# Shaping a helical minibinder against an ECF sigma factor

The target was an RNA polymerase sigma-70 factor of the ECF subfamily from *Chitinophaga terrae*.

Target sequence: MDQLLLGVKNNEEPAFEQVYKLKREKVLAFFYKKTRSVDDAADLMQSVFFRFWKYRHTIDVYATIDQHLFQLAKHVYIDYLRTSKRHANEPIEAHEFPADENNYDYLERESVLYHLKSEAPLNQRIFLLNKLHGYSYQQIAHLLSMPVKSIDNYINKTLKRLRKKLN

Starting binder, 87 residues: DSEELEMAIIFLEEEIADVQEVIQVLRELLQEVKKASGGGGGSDESKEFEEELKDKIKFWKMVLRVLKKELEEVEEEFDDDDDDDDD

Co-folded model of the target and the binder:
């Protein structure tokens, strides 16, 4: 039985902090080898640890920390690939949905937020920073250390998916 | 070595600032969700999202604490590397 896993399962923040300190570099290196992007690898690594904390009550304390983290890493990476493939395959037409983008204050906030949960964590963060908090694409790019074009692409893809779910 | 430690300090300070901004954004989002839900009159989905935001803020606060502790450790090691004249 792993004592750190037991601590995390029982909502003990110092136990989580110790797991994060011990394992973040290993998880980061895993994602860097797969994405070749420091920024993407960092975001994916944080997504793993967020899911580890979020689903902490389901932890099997007789498994290893690595077994839990890298099982989560597989799921996070698969979600990343799904988002990346759609992004690469869709044309960039900046004016394609100008009216729909300007009409987001007409959508039910709760319905948008509910469906946003199915988005990858990076997409959720970018979308909320822009649409709820009013940060410009340039501000978000600076905050998250991402290219402005990437921010624009993520927001437009998220808008398209949300429109489908709300129809 | 002194140059490597100084670079580590700069990178940790940038990471800390980035995490602090994320926490700020999430706190503002939580306030907006609370206003939209009427505090206690919202739907079950709205309350679930509110709790998810609180849990996400807690997560980033834990990350922030780890980064701040790492910065303190690097800063102490950097001070020990210098010829210091502080008493």

The site was a helical surface where target residues F16, Y20, F49, F50 and W53 formed an aromatic patch, bordered by the charged E13, E17, K21 and R24. The binder laid its second helix along it, with F59, M62, V63 and V66 facing the patch. None of these binders was made or assayed, so all structures and binding effects are computed predictions.

Each candidate was built from, and compared with, the best design so far, called the working design.

## The charged rim and the aromatic patch

Candidate 1, the E70D variant, was predicted to gain affinity for the target. Binder E70 had formed a salt bridge with target R24, and aspartate kept it with a side chain one methylene shorter. The binder shifted, and its E15 lost a bridge to the same arginine. The shorter link may have seated the helix better, although the contacts alone did not explain the gain. E70D entered the working design.

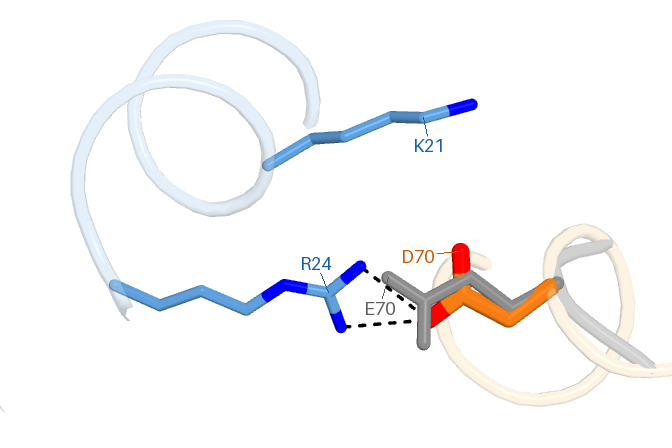
E70D beside target K21 and R24, with the old side chain in gray, the new one in orange and target residues in blue. Throughout, dashed lines are the polar contacts of just the one model drawn; only those that persist from model to model count as bonds in the text.

Candidate 2 carried F59Y and amounted to a large predicted setback. Binder F59 had nestled among target F16, F49, F50 and W53, whereas the tyrosine variant could not be placed reliably. Burying a hydroxyl is costly unless it finds a hydrogen-bond partner, and in this background it may have found none. The mutation was dropped.

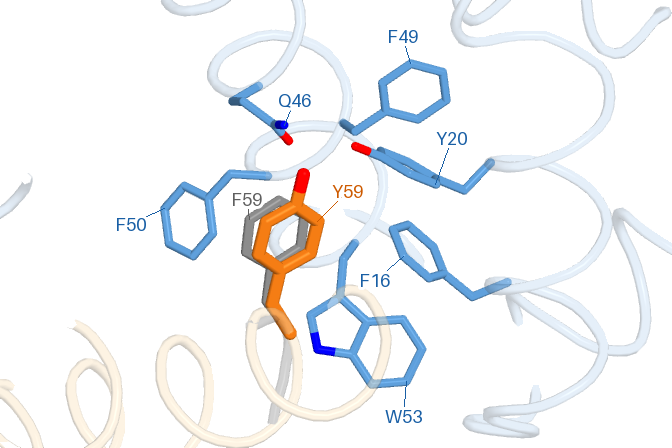
F59Y overlaid on the earlier pose, among target F16, Q46, F49, F50 and W53.

Candidate 3 combined M62E, V63A and D70N, which were expected to strongly disfavor complex formation. Binder M62 had rested against target E13, F16, E17 and W53, binder V63 had touched target Y20, and binder D70 had paired with target R24. No dependable binding geometry remained. A carboxylate among aromatic rings and glutamates was a plausible culprit, but the smaller alanine and the uncharged asparagine could also have contributed.

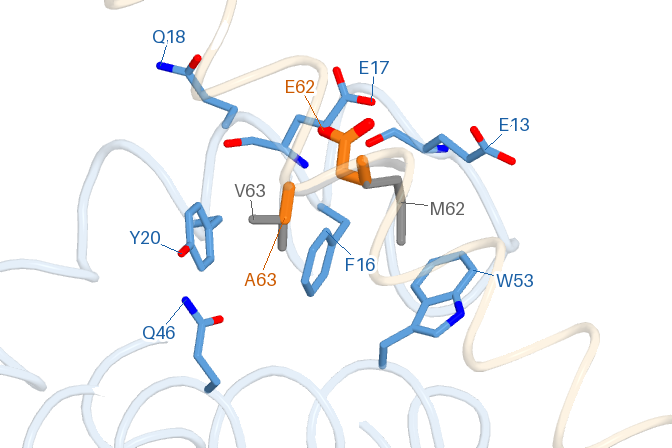
M62E and V63A overlaid on the earlier pose, near target E13, F16, E17, Y20 and W53.

## The flanks of the site

For candidate 4, with E21K, F49T and R65S, the computed change in binding was negligible. Binder position 21 had no lasting partner before or after. Binder F49 had leaned on target L143, L144 and S145, contacts that threonine lacked. At binder position 65, salt bridges to target E13 and E17 gave way to a serine hydrogen bond with E17, and the pose shifted. The lost contacts appeared dispensable or compensated in this combination, and the working design stood.

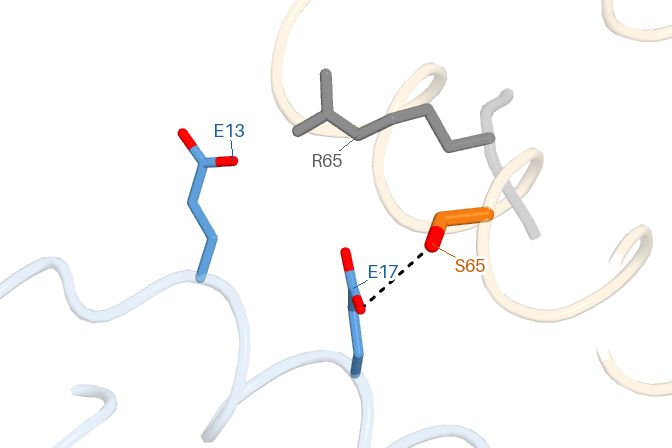
R65S beside target E13 and E17.

Candidate 5, the E21M variant, was predicted to keep the affinity of the working design. The pose moved, but neither side chain at this first-helix position engaged the target consistently, which probably explained why exchanging a charge for a nonpolar group mattered so little. It was not retained.

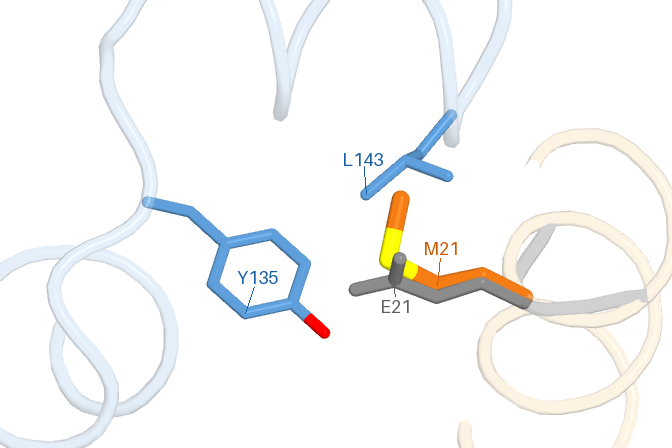
E21M shown with target Y135 and L143.

## Around target F16 and W53

Candidate 6, M62S, was a severe setback in the predictions. Methionine had spanned target E13, F16, E17 and W53, and with serine there was no trustworthy pose. Because no charge was added, this result suggested that the site needed the long, nonpolar side chain itself, something neither serine nor the earlier glutamate supplied. M62 stayed in the binder.

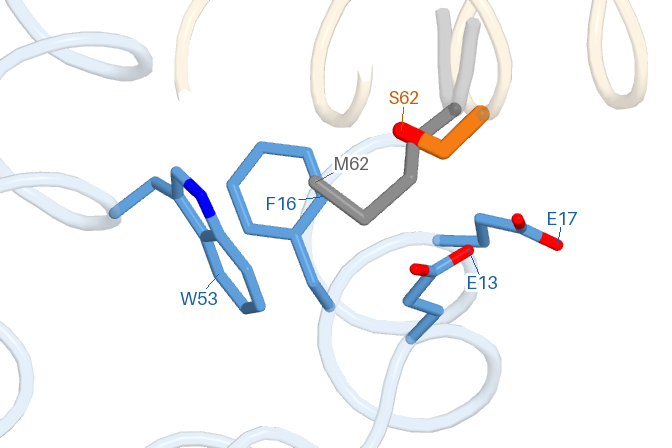
M62S overlaid on the earlier pose, among target E13, F16, E17 and W53.

In candidate 7, F59L, M62E and D70Y were modelled as greatly hindering complex formation. The binder gave up the ring that met target F16, F49, F50 and W53, the methionine next to it, and the charge that paired with target R24. Its position on the target became uncertain. The damage could not be apportioned, although it agreed with the earlier replacements of binder M62.

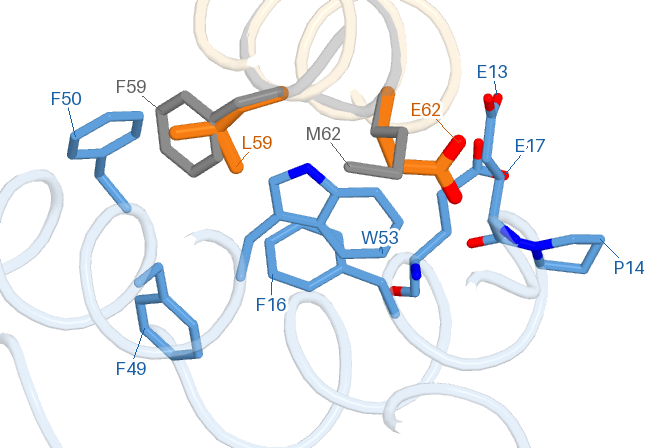
F59L and M62E overlaid on the earlier pose, near target E13, F16, E17, F49, F50 and W53.

For candidate 8, K58Q, computed binding increased. Binder K58 had lain against target E13 and W53, forming a salt bridge with the glutamate. Glutamine stayed against the tryptophan and hydrogen-bonded to both residues. An amide can donate to a carboxylate while accepting from an indole NH, which may have suited this pair better than lysine did.

As the pose adjusted, binder D55 met target F50 and lost its bridge to target R56, while binder F59 exchanged contact with target W53 for target Q46. K58Q joined E70D in the working design.

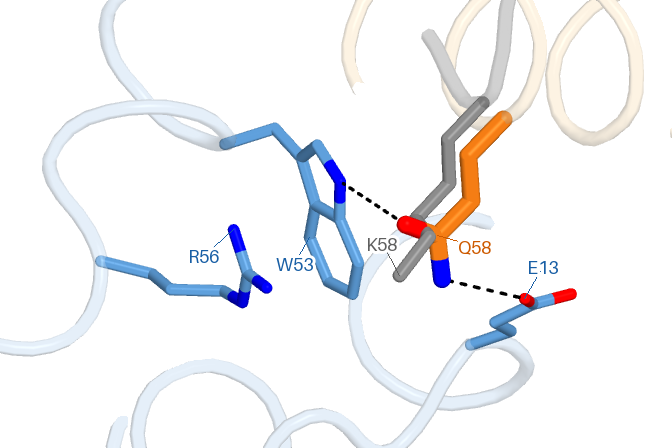
K58Q beside target E13, W53 and R56.

Candidate 9, the variant with A36M, D55Y and F59S, was predicted to lose a great deal of affinity. Binder A36 had only grazed target P121, binder D55 had touched target F50, and binder F59 had sat among target F16, Q46, F49 and F50. No convincing complex emerged. Removal of the phenyl ring was the most natural explanation, though it was not examined alone.

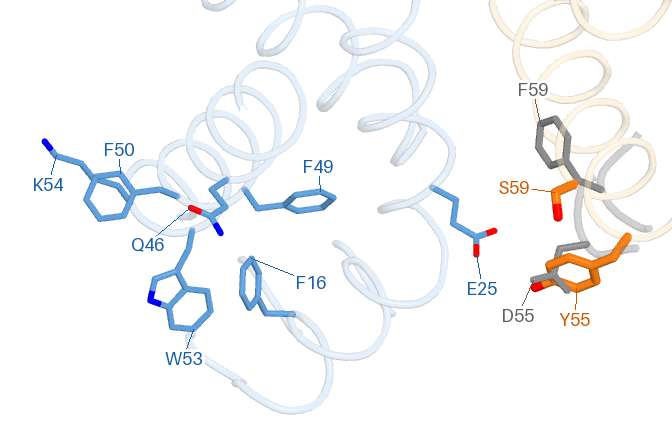
F59S and D55Y near target F16, Q46, F49, F50, W53 and K54.

Candidate 10 applied F59Y to the design that now held Q58, and the predicted result was again a major setback. Phenylalanine had contacted target F16, Q46, F49 and F50, and tyrosine left the binder without a well-defined placement. The adjustment that came with K58Q had apparently not accommodated the hydroxyl, so phenylalanine remained.

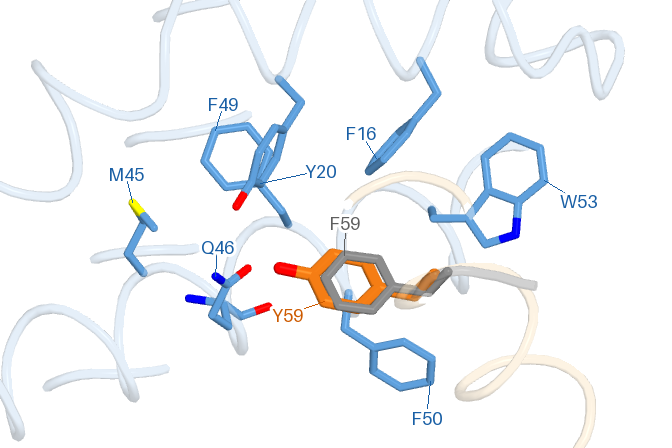
F59Y overlaid on the earlier pose, among target F16, M45, Q46, F49, F50 and W53.

## The first helix and the acidic edge

In candidate 11, A17S was expected to leave complex formation essentially unaffected. Neither alanine nor serine at this first-helix position held a contact with the target, so the added hydroxyl presumably had little to act on. It was not carried forward.

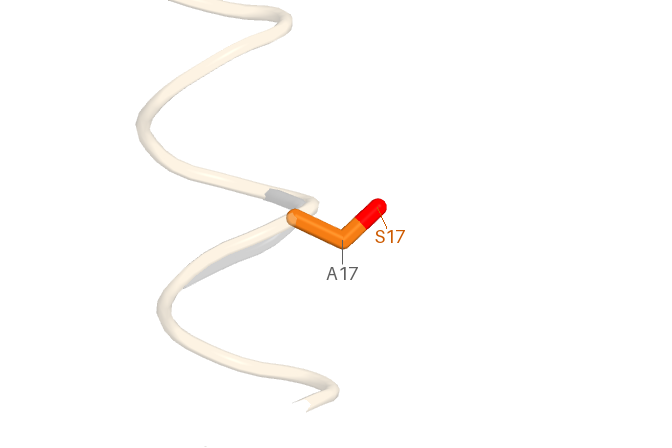
A17S on the binder, with no target residue near enough to be drawn.

For candidate 12, R65Y, computed binding decreased. Tyrosine still rested on target E17 but could not reproduce arginine's salt bridges to target E13 and E17. Binder Q58 also lost its hydrogen bond to target W53 while settling against target E13. Since serine had been tolerated in candidate 4, lost charge was probably not the whole explanation. This edge seemed to prefer some polar interaction with target E17, and the bulky ring may have disturbed its neighbors. Arginine was kept.

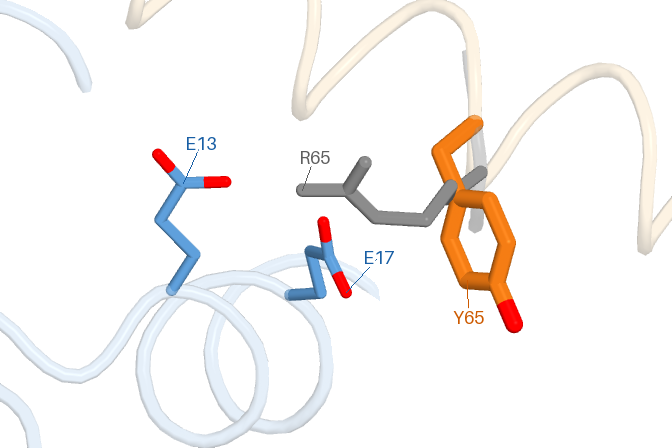
R65Y beside target E13 and E17.

## Around target F50 and the binder's outer positions

Candidate 13, the variant with M7L, E15K and E52L, was predicted to gain affinity. Binder positions 7 and 15 made no persistent contact in either form. Binder E52 had formed a salt bridge with target K54, whereas leucine lay against target F50 in a shifted pose. Covering an aromatic face can be worth more than an exposed ion pair, which made E52L a plausible contributor, but no candidate isolated it. All three mutations entered the working design.

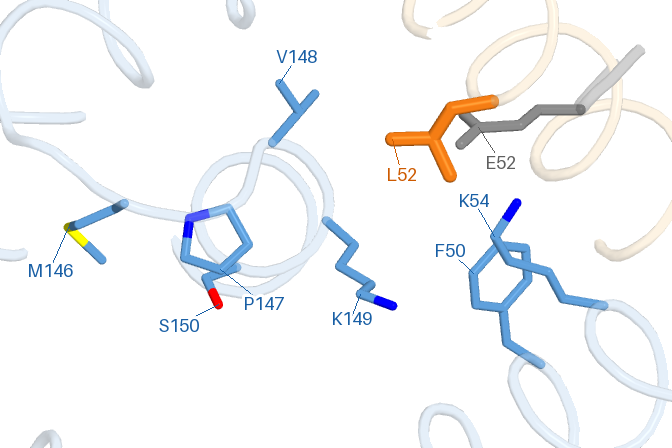
E52L with target F50, K54 and the stretch from M146 to S150.

Candidate 14 brought together D18E, F49Y and E73K, in sum a neutral change by prediction. Binder positions 18 and 49 had no stable partner before or after, and the charge reversal at 73 removed a salt bridge with target K21. That bridge may have been expendable, but the binder also adopted a different pose, so the result said little about its value in the previous arrangement. None of these mutations was kept.

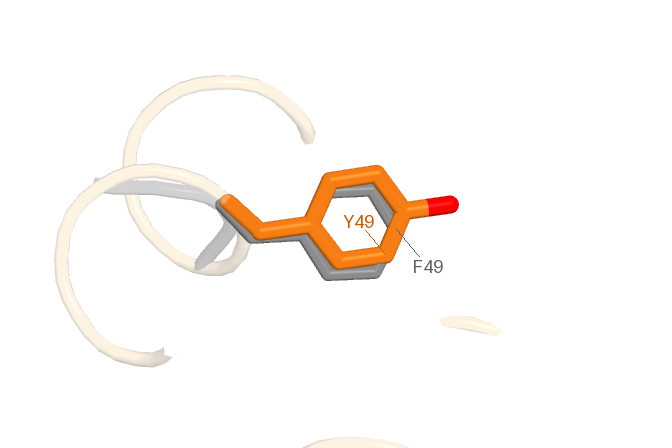
F49Y on the binder, with no target residue near enough to be drawn.

In candidate 15, D18G, E45S and D55T were modelled as favoring complex formation. Binder positions 18 and 45 remained without regular target contacts. Binder D55 had by then touched target F50 and formed a salt bridge with target K54, and threonine fitted against both as the pose shifted. Its methyl group may have suited the ring and the lysine's hydrocarbon stem. However, each mutation also removed a negative charge, and the gain could be assigned only to the set. All three were adopted.

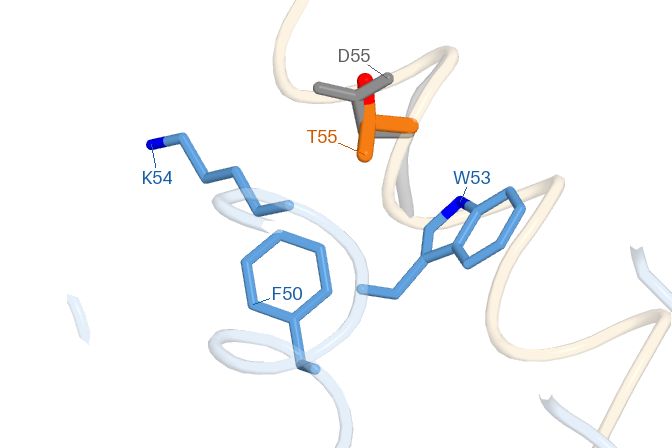
D55T beside target F50, W53 and K54.

For candidate 16, with E14L, A17S and F59Y, computed binding was about unchanged. Binder positions 14 and 17 did not engage the target steadily in either version. This time tyrosine sat against target F16, F49 and F50 and hydrogen-bonded to both the backbone and side chain of target Q46. The pose shifted, and binder E21 gained a salt bridge with target R125.

Finding polar partners may have offset the cost of burying the hydroxyl, unlike in candidates 2 and 10. Whether the accumulated mutations or the accompanying ones allowed this was unresolved. With no predicted gain, the working design stood.

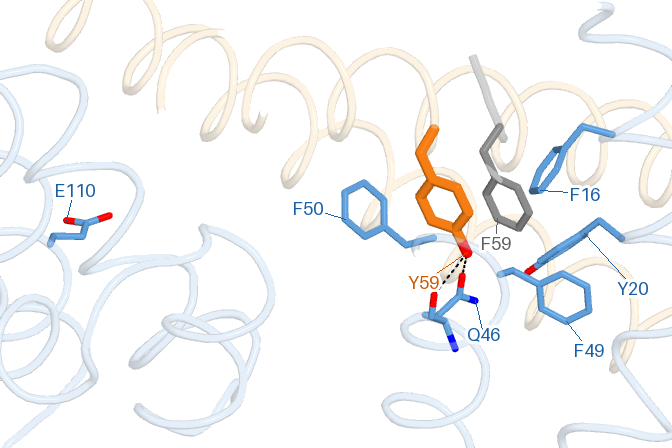
F59Y among target F16, Y20, Q46, F49, F50 and E110.

## The interface as a whole

The best design overall was candidate 15, which carried M7L, E15K, D18G, E45S, E52L, D55T, K58Q and E70D. It was predicted to bind far better than the starting binder, and its interface was modelled with confidence.

Final binder: DSEELELAIIFLEEKIAGVQEVIQVLRELLQEVKKASGGGGGSDSSKEFEELLKTKIQFWKMVLRVLKKDLEEVEEEFDDDDDDDDD

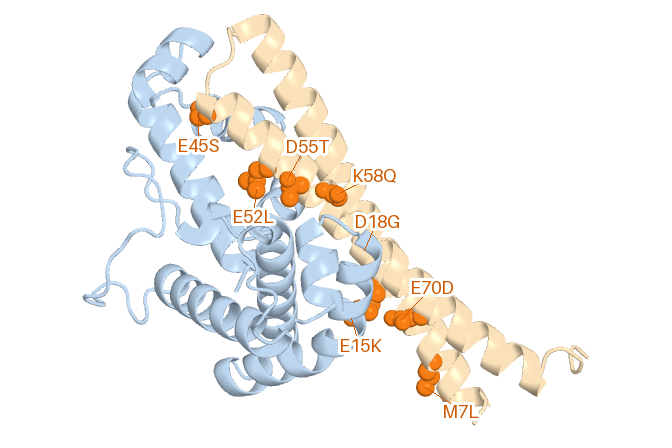
The final complex, with the target in pale blue, the binder in pale orange and side chains that differ from the start as orange spheres.

The predictions favored a second helix with a nonpolar center: phenylalanine at binder position 59 against target F16, F49 and F50, and methionine at 62 against target F16 and W53. Binder V63 and V66 continued this face over target Y20, and binder W60 met target Q46, although their individual contributions were not established. Near target F50 and K54, the favored designs had leucine at 52 and threonine at 55 in place of acidic residues, each introduced alongside other mutations.

Around that center, the predictions favored well-matched polar groups on the binder: an amide at 58 for target E13 and W53, a short carboxylate at 70 for target R24, and arginine, or perhaps a small hydrogen-bond donor, at 65 for target E17. They argued against a small polar or acidic residue at 62 and against tyrosine at 65. Every candidate lacking the ring at 59 fared poorly, and tyrosine there was tolerated only when it found hydrogen bonds to target Q46.